Researcher: The target is a phage tail assembly protein from Neisseriaceae: MAKLKFQPNPTFKLLVSVPIAGQLEDEEVTFTVKYLTRKQLGEMVEKADESLYDYLCRSLKYLVVGWDLDVEFNEQNLDILLDNYPQIPERFKDKYLKEYLGNAEKN

The starting nanobody, numbered sequentially rather than by an antibody scheme, is: QVQLQESGGGLVQAGGSLRLSCAASGNIFAFLSLGWYRQAPGKEREFVAAIGYSGKTYYADSVKGRFTISRDNAKNTVYLQMNSLKPEDTAVYYCASFFRTYWGQGTQVTVSS

Predicted structure:
């Protein structure tokens, strides 16, 4: 049984499932994401002139530092991914928040 | 779960003032950052103002200089002070947590000319 680290790991893996048009089963991507403290998370604030989608995309781009896809992780390819799969930002947000709350269904 | 409860709405004459309150409770996300949104009849819900954990604020251009968002961390409450109200400010005002994940039920603000 591991002892609690005083400093949290700076990143963690986040599995996001993506519905695919014409396919019953979702496909998955694993992101490597920043761990933010409570105070840092509280600074992820909506700004004027943003849609919800833009706000979620901006937040995702700030948090994500890597992935398990077969293409290079960079900002250009991340923009392409989010345009190809516009469902990702909301699903990402939901999964990220669940990691902080400890999903009751996992217990 | 997170609960957000708005209060302070009502009827006011143009040029008048109102202060809205949003009391937050629940999990750790209840009071990290909060925003105010409004929806007039026949229009889409629009951003009004938001305040982060540190107190940094953001405003829609249509309310800058007239509205002030603030927070009282001891009471887990965010306020929207609305001055110099115009008929165009008439709407249901909603408070929401960051990412618009949790919403209050809304409070009606009506500004008569």
């Amino acid at each position: 049984m591991a002892k609690l680290k005083f400093q949290p790991n700076p990143t963690f893996k986040l599995l996001v499932s993506v519905p695919i048009a014409g396919q019953l089963e979702d496909e998955e991507v694993t992101f490597t994401v920043k761990y933010l403290t409570r105070k840092q998370l509280g600074e992820m604030v909506e700004k004027a002139d943003e849609s919800l989608y833009d706000y979620l995309c901006r937040s995702l781009k700030y948090l994500v530092v890597g992935w398990d896809l077969d293409v290079e992780f960079n900002e250009q390819n991340l923009d392409i991914l989010l345009d190809n799969y516009p469902q990702i930002p909301e699903r990402f947000k939901d999964k990220y928040l669940k990691e902080y709350l400890g999903n009751a269904e996992k217990n | 779960q997170v609960q957000l409860q708005e209060s302070g709405g009502g009827l006011v004459q143009a040029g008048g003032s109102l202060r809205l309150s949003c009391a937050a409770s629940g999990n750790i996300f209840a009071f990290l950052s909060l925003g105010w949104y409004r929806q007039a009849p026949g229009k889409e819900r629009e951003f009004v103002a938001a305040i982060g954990y540190s107190g940094k604020t953001y405003y829609a251009d249509s309310v800058k200089g007239r509205f002030t968002i603030s927070r009282d961390n001891a009471k887990n409450t965010v306020y929207l002070q609305m001055n110099s109200l115009k008929p165009e400010d008439t709407a249901v005002y909603y408070c929401a947590s960051f990412f618009r994940t949790y919403w209050g039920q809304g409070t009606q603000v009506t500004v008569s000319s």

Modeller: Every structure and binding effect discussed here is inferred by computation, not observed.

Researcher: Tighter or looser binding after S33N+T101K in the nanobody?

Modeller: Far looser, by prediction, so the start remains the working design. In CDR1, Ser33 only grazes the target, whereas Asn33 hydrogen-bonds to the backbone of target Leu41 and Met44. In CDR3, Lys101 loses threonine's light touch on target Lys93 and Leu97. Binder Asn27, Leu32 and Phe99 also lose contacts, so the new bonds may come at the expense of the surrounding fit.

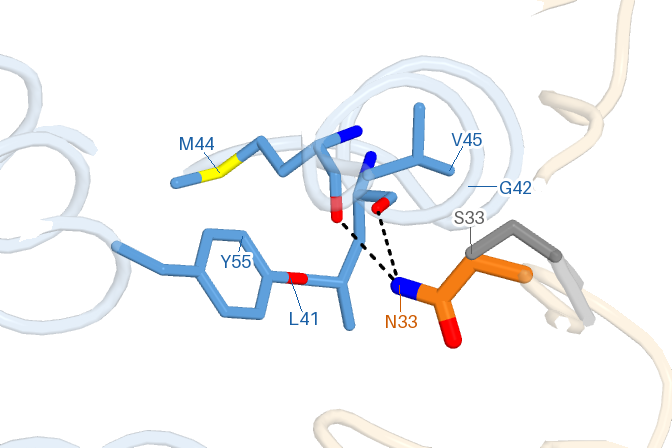
S33N is shown near target Leu41, Gly42, Met44 and Val45, with the old side chain gray, the new one orange and target residues blue. The close-ups each come from a single predicted structure, whose polar contacts are dashed; a bond that most other predictions lack is treated as absent in the text.

Researcher: Would F29Y+Y58A hurt how this binder sticks?

Modeller: No, the predictions show no real effect, and neither is kept. Binder Phe29 lies against target Leu41, Leu97, Tyr100 and Leu101; the more polar tyrosine retains only Leu101. Ala58 gives up packing against target Val45 and Lys47. New contacts from binder Ser33 and Phe98 to target Met44 may compensate.

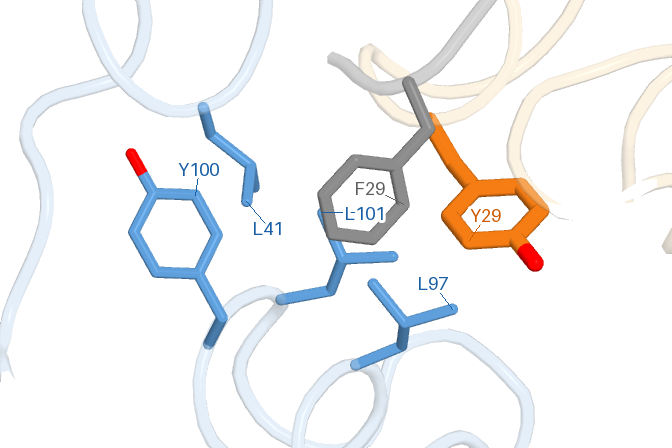
F29Y is shown with target Leu41, Leu97, Tyr100 and Leu101.

Researcher: True or false: F99V+T101D changes binding very little.

Modeller: False; predicted binding deteriorates sharply, and the candidate is dropped. Binder Phe99 nestles among target Met44, Tyr55, Leu56, Ser59, Lys93 and Leu97. Valine would fill less of that space, and Asp101 would put a charge near the target's hydrophobic Leu97. This is conjecture, since the candidate has no reliably modelled placement.

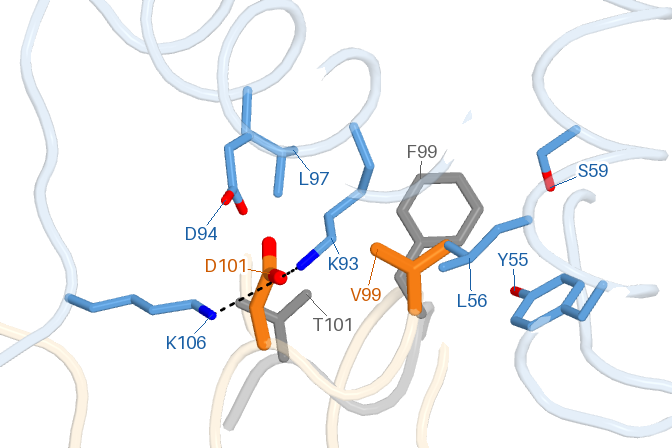
F99V+T101D is shown with target residues including Tyr55, Leu56, Lys93 and Leu97.

Researcher: How does A30G+Y58N+T101S affect the thermodynamic favourability of binding?

Modeller: It is predicted to be essentially unaffected, so the working design stays. Binder position 30 makes no lasting contact either way, and Ser101 skims the target as threonine does. Asn58 trades packing against target Val45 for a hydrogen bond to the Glu46 backbone, perhaps offsetting contacts lost by binder Tyr53 and Phe99.

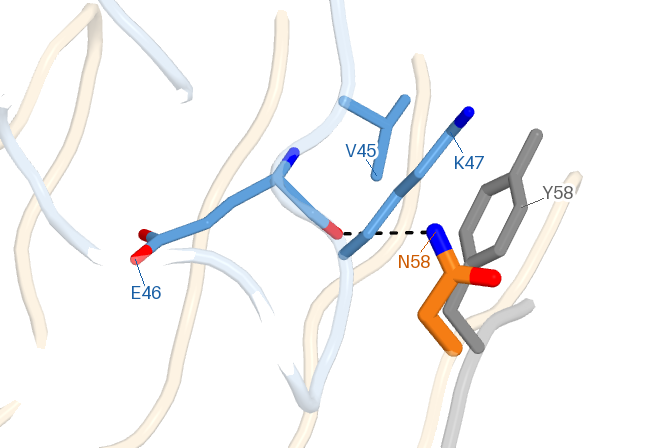
Y58N is shown with target Val45, Glu46 and Lys47.

Researcher: Does F98Y+Y102R do anything to binding at all?

Modeller: Yes, it greatly weakens predicted binding and is discarded. In CDR3, either ring at 98 rests against target Leu97, and neither residue at 102 steadily engages the target. Binder Asn27 loses target Leu101, but the contacts hardly explain so large a drop.

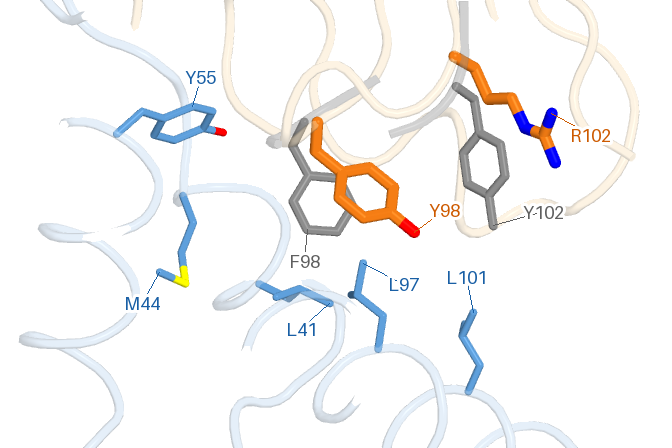
F98Y+Y102R is shown with target Leu41, Met44, Tyr55, Leu97 and Leu101.

Researcher: Tighter or looser after A50N+G52A?

Modeller: Tighter, as modelled, and this becomes the working design. Both original CDR2 residues merely brush the target. Asn50 now meets target Val45 and hydrogen-bonds to the Glu46 backbone, while Ala52 adds a methyl against target Glu43 and Val45. They seem to fill slack along this stretch, though their contributions cannot be separated.

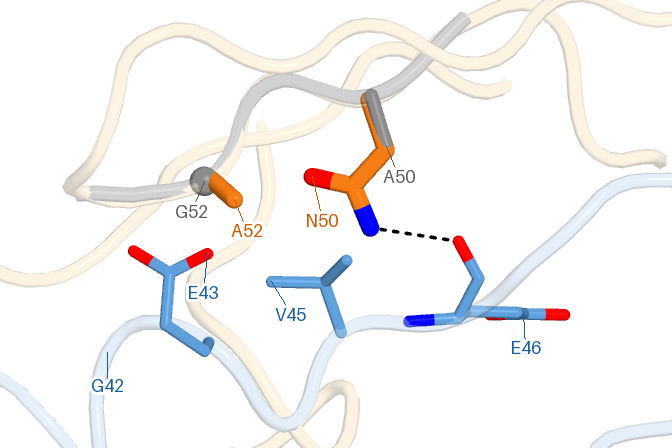
A50N+G52A is shown with target Gly42, Glu43, Val45 and Glu46.

Researcher: Would Y53H+F98M+F99I hurt binding?

Modeller: Yes, it's predicted to hurt badly, so none carries forward. His53 lacks tyrosine's hydrogen bond to target Arg38, and Met98 exchanges target Leu41 for Leu101. Ile99 still reaches target Tyr55 and Lys93 but loses Leu56, Ser59 and Leu97. A branched chain probably covers these helical surfaces less well than a ring, although all three replacements may contribute.

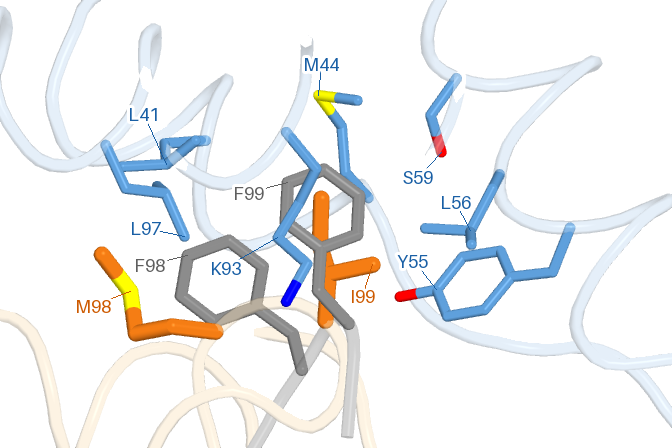
F98M+F99I is shown with target residues including Leu41, Tyr55, Leu56, Ser59 and Leu97.

Researcher: True or false: I28R+T101Q makes little difference to binding.

Modeller: True, by prediction, and the working design stands. Neither residue at binder position 28 holds a steady contact here. Gln101 stays against target Leu97, and its longer side chain hydrogen-bonds to Lys93 without evident benefit, perhaps because water competes for that bond.

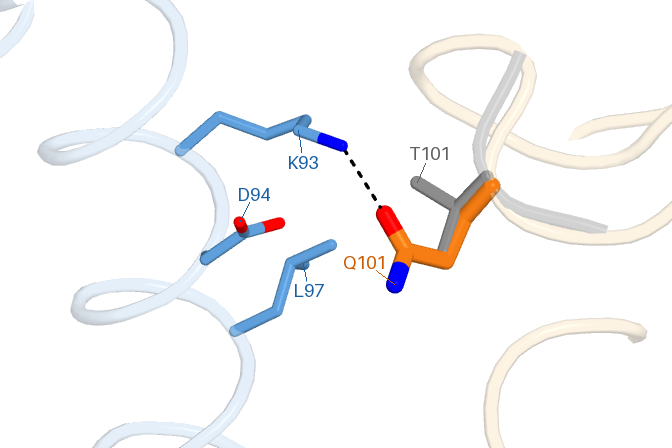
T101Q is shown with target Lys93, Asp94 and Leu97.

Researcher: What happens to the favourability of binding with N50Y+R100M?

Modeller: It is computed to go down steeply, so both are rejected. Methionine cannot reproduce binder Arg100's salt bridge to target Glu46, and a bulky Tyr50 may crowd the target loop where Asn50 bonds. No dependable bound structure emerges, leaving both explanations tentative.

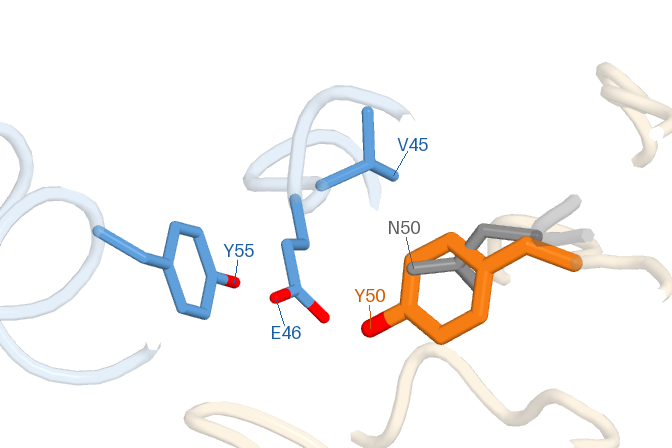
N50Y is shown with target Val45, Glu46 and Tyr55.

Researcher: Does A52S+Y53L+Y58N do anything to binding?

Modeller: Yes, it strengthens predicted binding, and all three enter the working design. Ser52's hydroxyl hydrogen-bonds to target Glu43. Leu53 gives up target Arg38 and Lys39 but preserves the backbone-to-backbone bond with Gly42, which needs no aromatic ring. Asn58 makes only glancing contact, while binder Ser33 gains a bond to the target's Met44 backbone. The new polar contacts plausibly outweigh the losses.

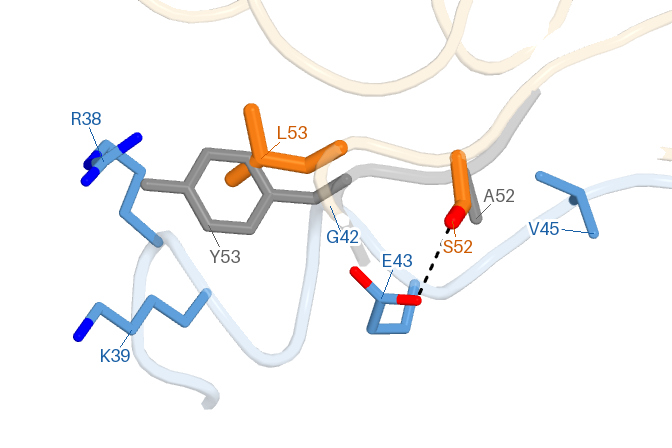
A52S+Y53L is shown with target Arg38, Lys39, Gly42, Glu43 and Val45.

Researcher: Tighter or looser with N50A+F98V?

Modeller: Tighter, in the predictions, so both are kept. Restoring Ala50 removes the bond to target Glu46, and Val98 only skirts target Met44 and Tyr55, where phenylalanine presses against Leu41, Met44 and Leu97. However, binder Phe29, Ser33 and Phe47 gain packing against target Leu41, Val45 and Lys47, respectively. Smaller side chains may let their neighbours settle closer.

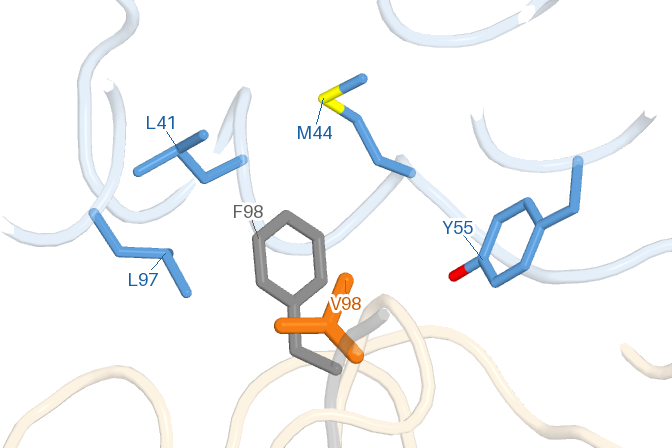
F98V is shown with target Leu41, Met44, Tyr55 and Leu97.

Researcher: Would L32V+N58S hurt the binder's hold?

Modeller: Yes, it's expected to hurt, and it is set aside. Val32 retains leucine's contacts with target Leu41 and Gly42. In the working design, Asn58 now bonds to the target's Glu46 backbone and leans on Lys47; the shorter serine scarcely reaches either. That may explain the loss, though Val32 could share responsibility.

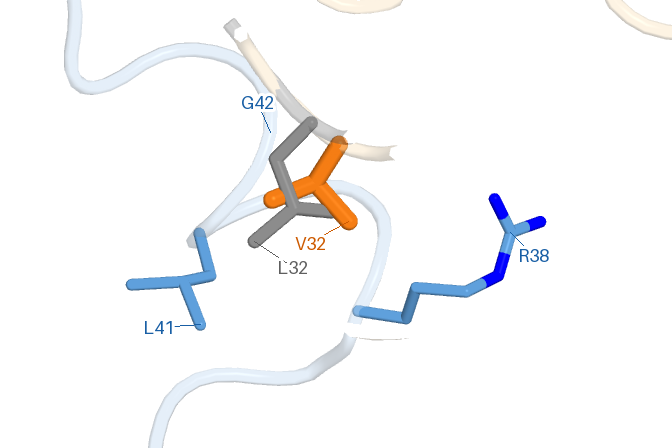
L32V is shown with target Arg38, Leu41 and Gly42.

Researcher: True or false: I28Y+S52I leaves binding much as it is.

Modeller: False; modelled binding deteriorates greatly, and neither is adopted. Binder Ile28 currently rests on target Tyr100, and Ser52 bonds to target Glu43. Isoleucine at 52 would remove the hydroxyl and add bulk, but the candidate's placement is too uncertain to establish a cause.

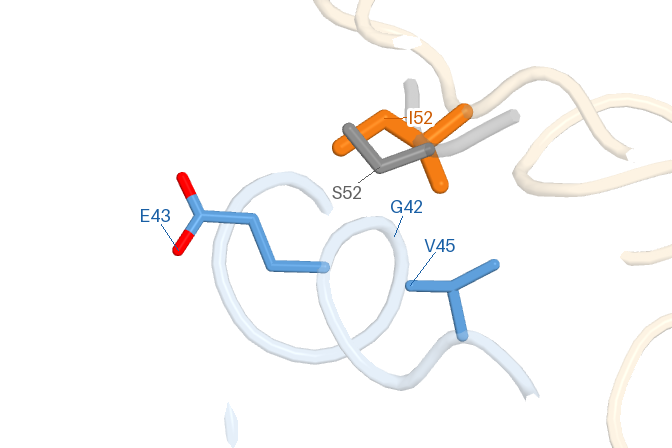
S52I is shown with target Gly42, Glu43 and Val45.

Researcher: How is the favourability of binding affected by F29V+N58M?

Modeller: It stays about level in the predictions, so the working design is unchanged. Val29 keeps target Leu97 and Leu101 but loses Leu41 and Tyr100. Met58 keeps target Lys47 without the backbone bond to Glu46. Binder Ile28 and Thr101 pick up target Arg38 and Lys93, respectively, possibly making up the difference.

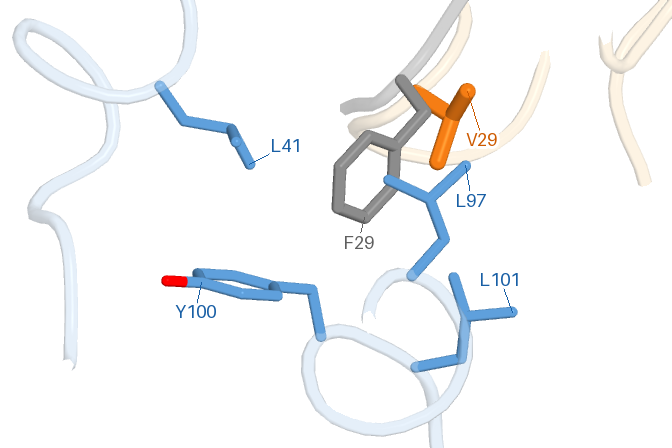
F29V is shown with target Leu41, Leu97, Tyr100 and Leu101.

Researcher: Does F29L+L32R+L53P have any effect on binding?

Modeller: Yes, it severely weakens computed binding and is dropped. Leu29 loses target Leu41 and Leu97, Arg32 brings a positive charge close to target Arg38, and Pro53, lacking an amide hydrogen, loses the backbone bond to target Gly42. Any of these could contribute.

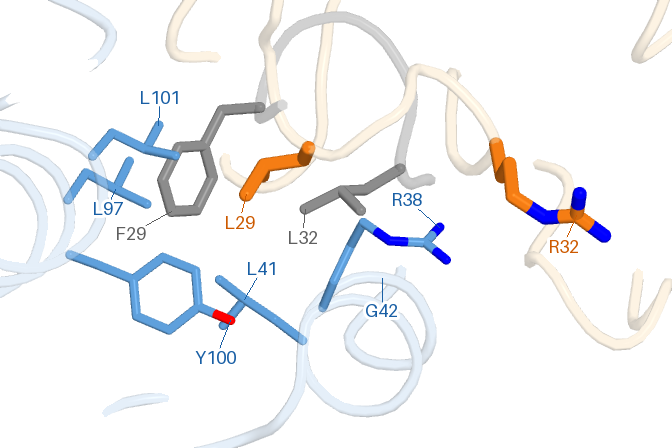
F29L+L32R is shown with target residues including Arg38, Leu41, Leu97 and Tyr100.

Researcher: Tighter or looser after L32Y+S52T?

Modeller: Much looser, by prediction, so neither is retained. Thr52 preserves serine's contacts. Tyr32 spreads onto target Leu41, Leu97 and Leu101, while binder Phe29 loses the first two and Ile28 loses target Tyr100. The larger ring may displace its CDR1 neighbours, despite new contacts with target Arg38, though threonine's extra methyl could also matter.

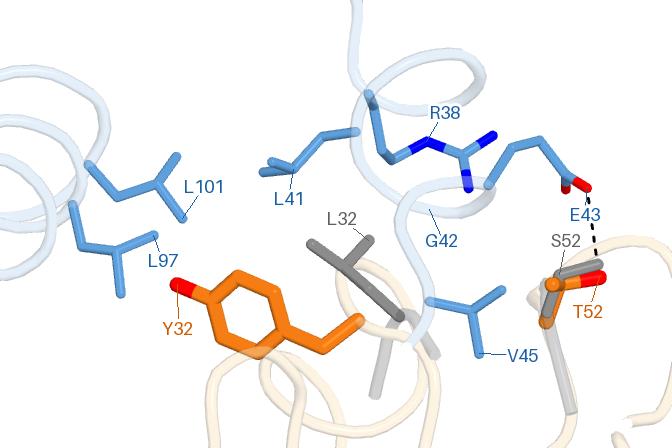
L32Y+S52T is shown with target residues including Leu41, Glu43, Val45 and Leu97.

Researcher: Which design comes out best overall?

Modeller: The one carrying G52S+Y53L+Y58N+F98V, predicted to bind far better than the start, with a confidently modelled interface: QVQLQESGGGLVQAGGSLRLSCAASGNIFAFLSLGWYRQAPGKEREFVAAISLSGKTNYADSVKGRFTISRDNAKNTVYLQMNSLKPEDTAVYYCASVFRTYWGQGTQVTVSS

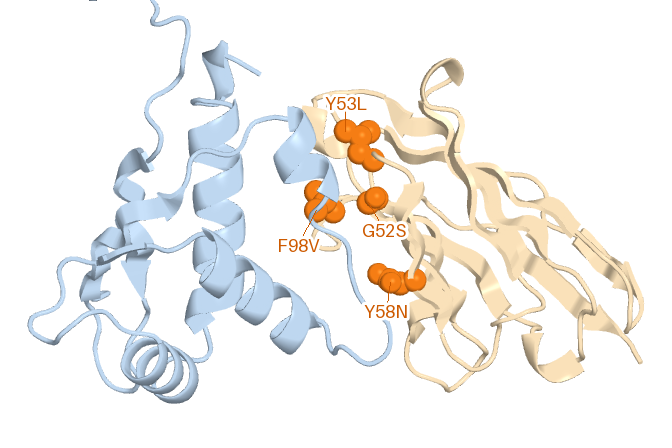
The whole final complex is shown with the target pale blue, the binder pale orange and side chains differing from the start as orange spheres.

Researcher: What does this target want from a binder?

Modeller: The predictions favor hydrophobic cover for its helices and polar partners around its Glu43 to Glu46 stretch, though replacements come in groups, so individual preferences are inferred. Binder Phe99 appears to anchor the helical surface, supported by Leu32 and a more tolerant position 29. Valine suffices at 98.

On the polar side, they favor a small hydroxyl-bearing residue at binder 52, joining Ser54 in bonding to target Glu43. Binder Arg100 and framework Tyr37 hold target Glu46, and framework Phe47 lies along the same loop. Binder Ser33, Leu53 and Asn58 bond to the target's backbone, although 58 accepts varied side chains.

They disfavor candidates that shrink binder Phe99, remove Arg100's charge, add bulk at 33, or put tyrosine at 50, branched residues at 52, proline at 53, or arginine or tyrosine at 32. An added hydrogen bond seems to help only when the neighbouring fit survives.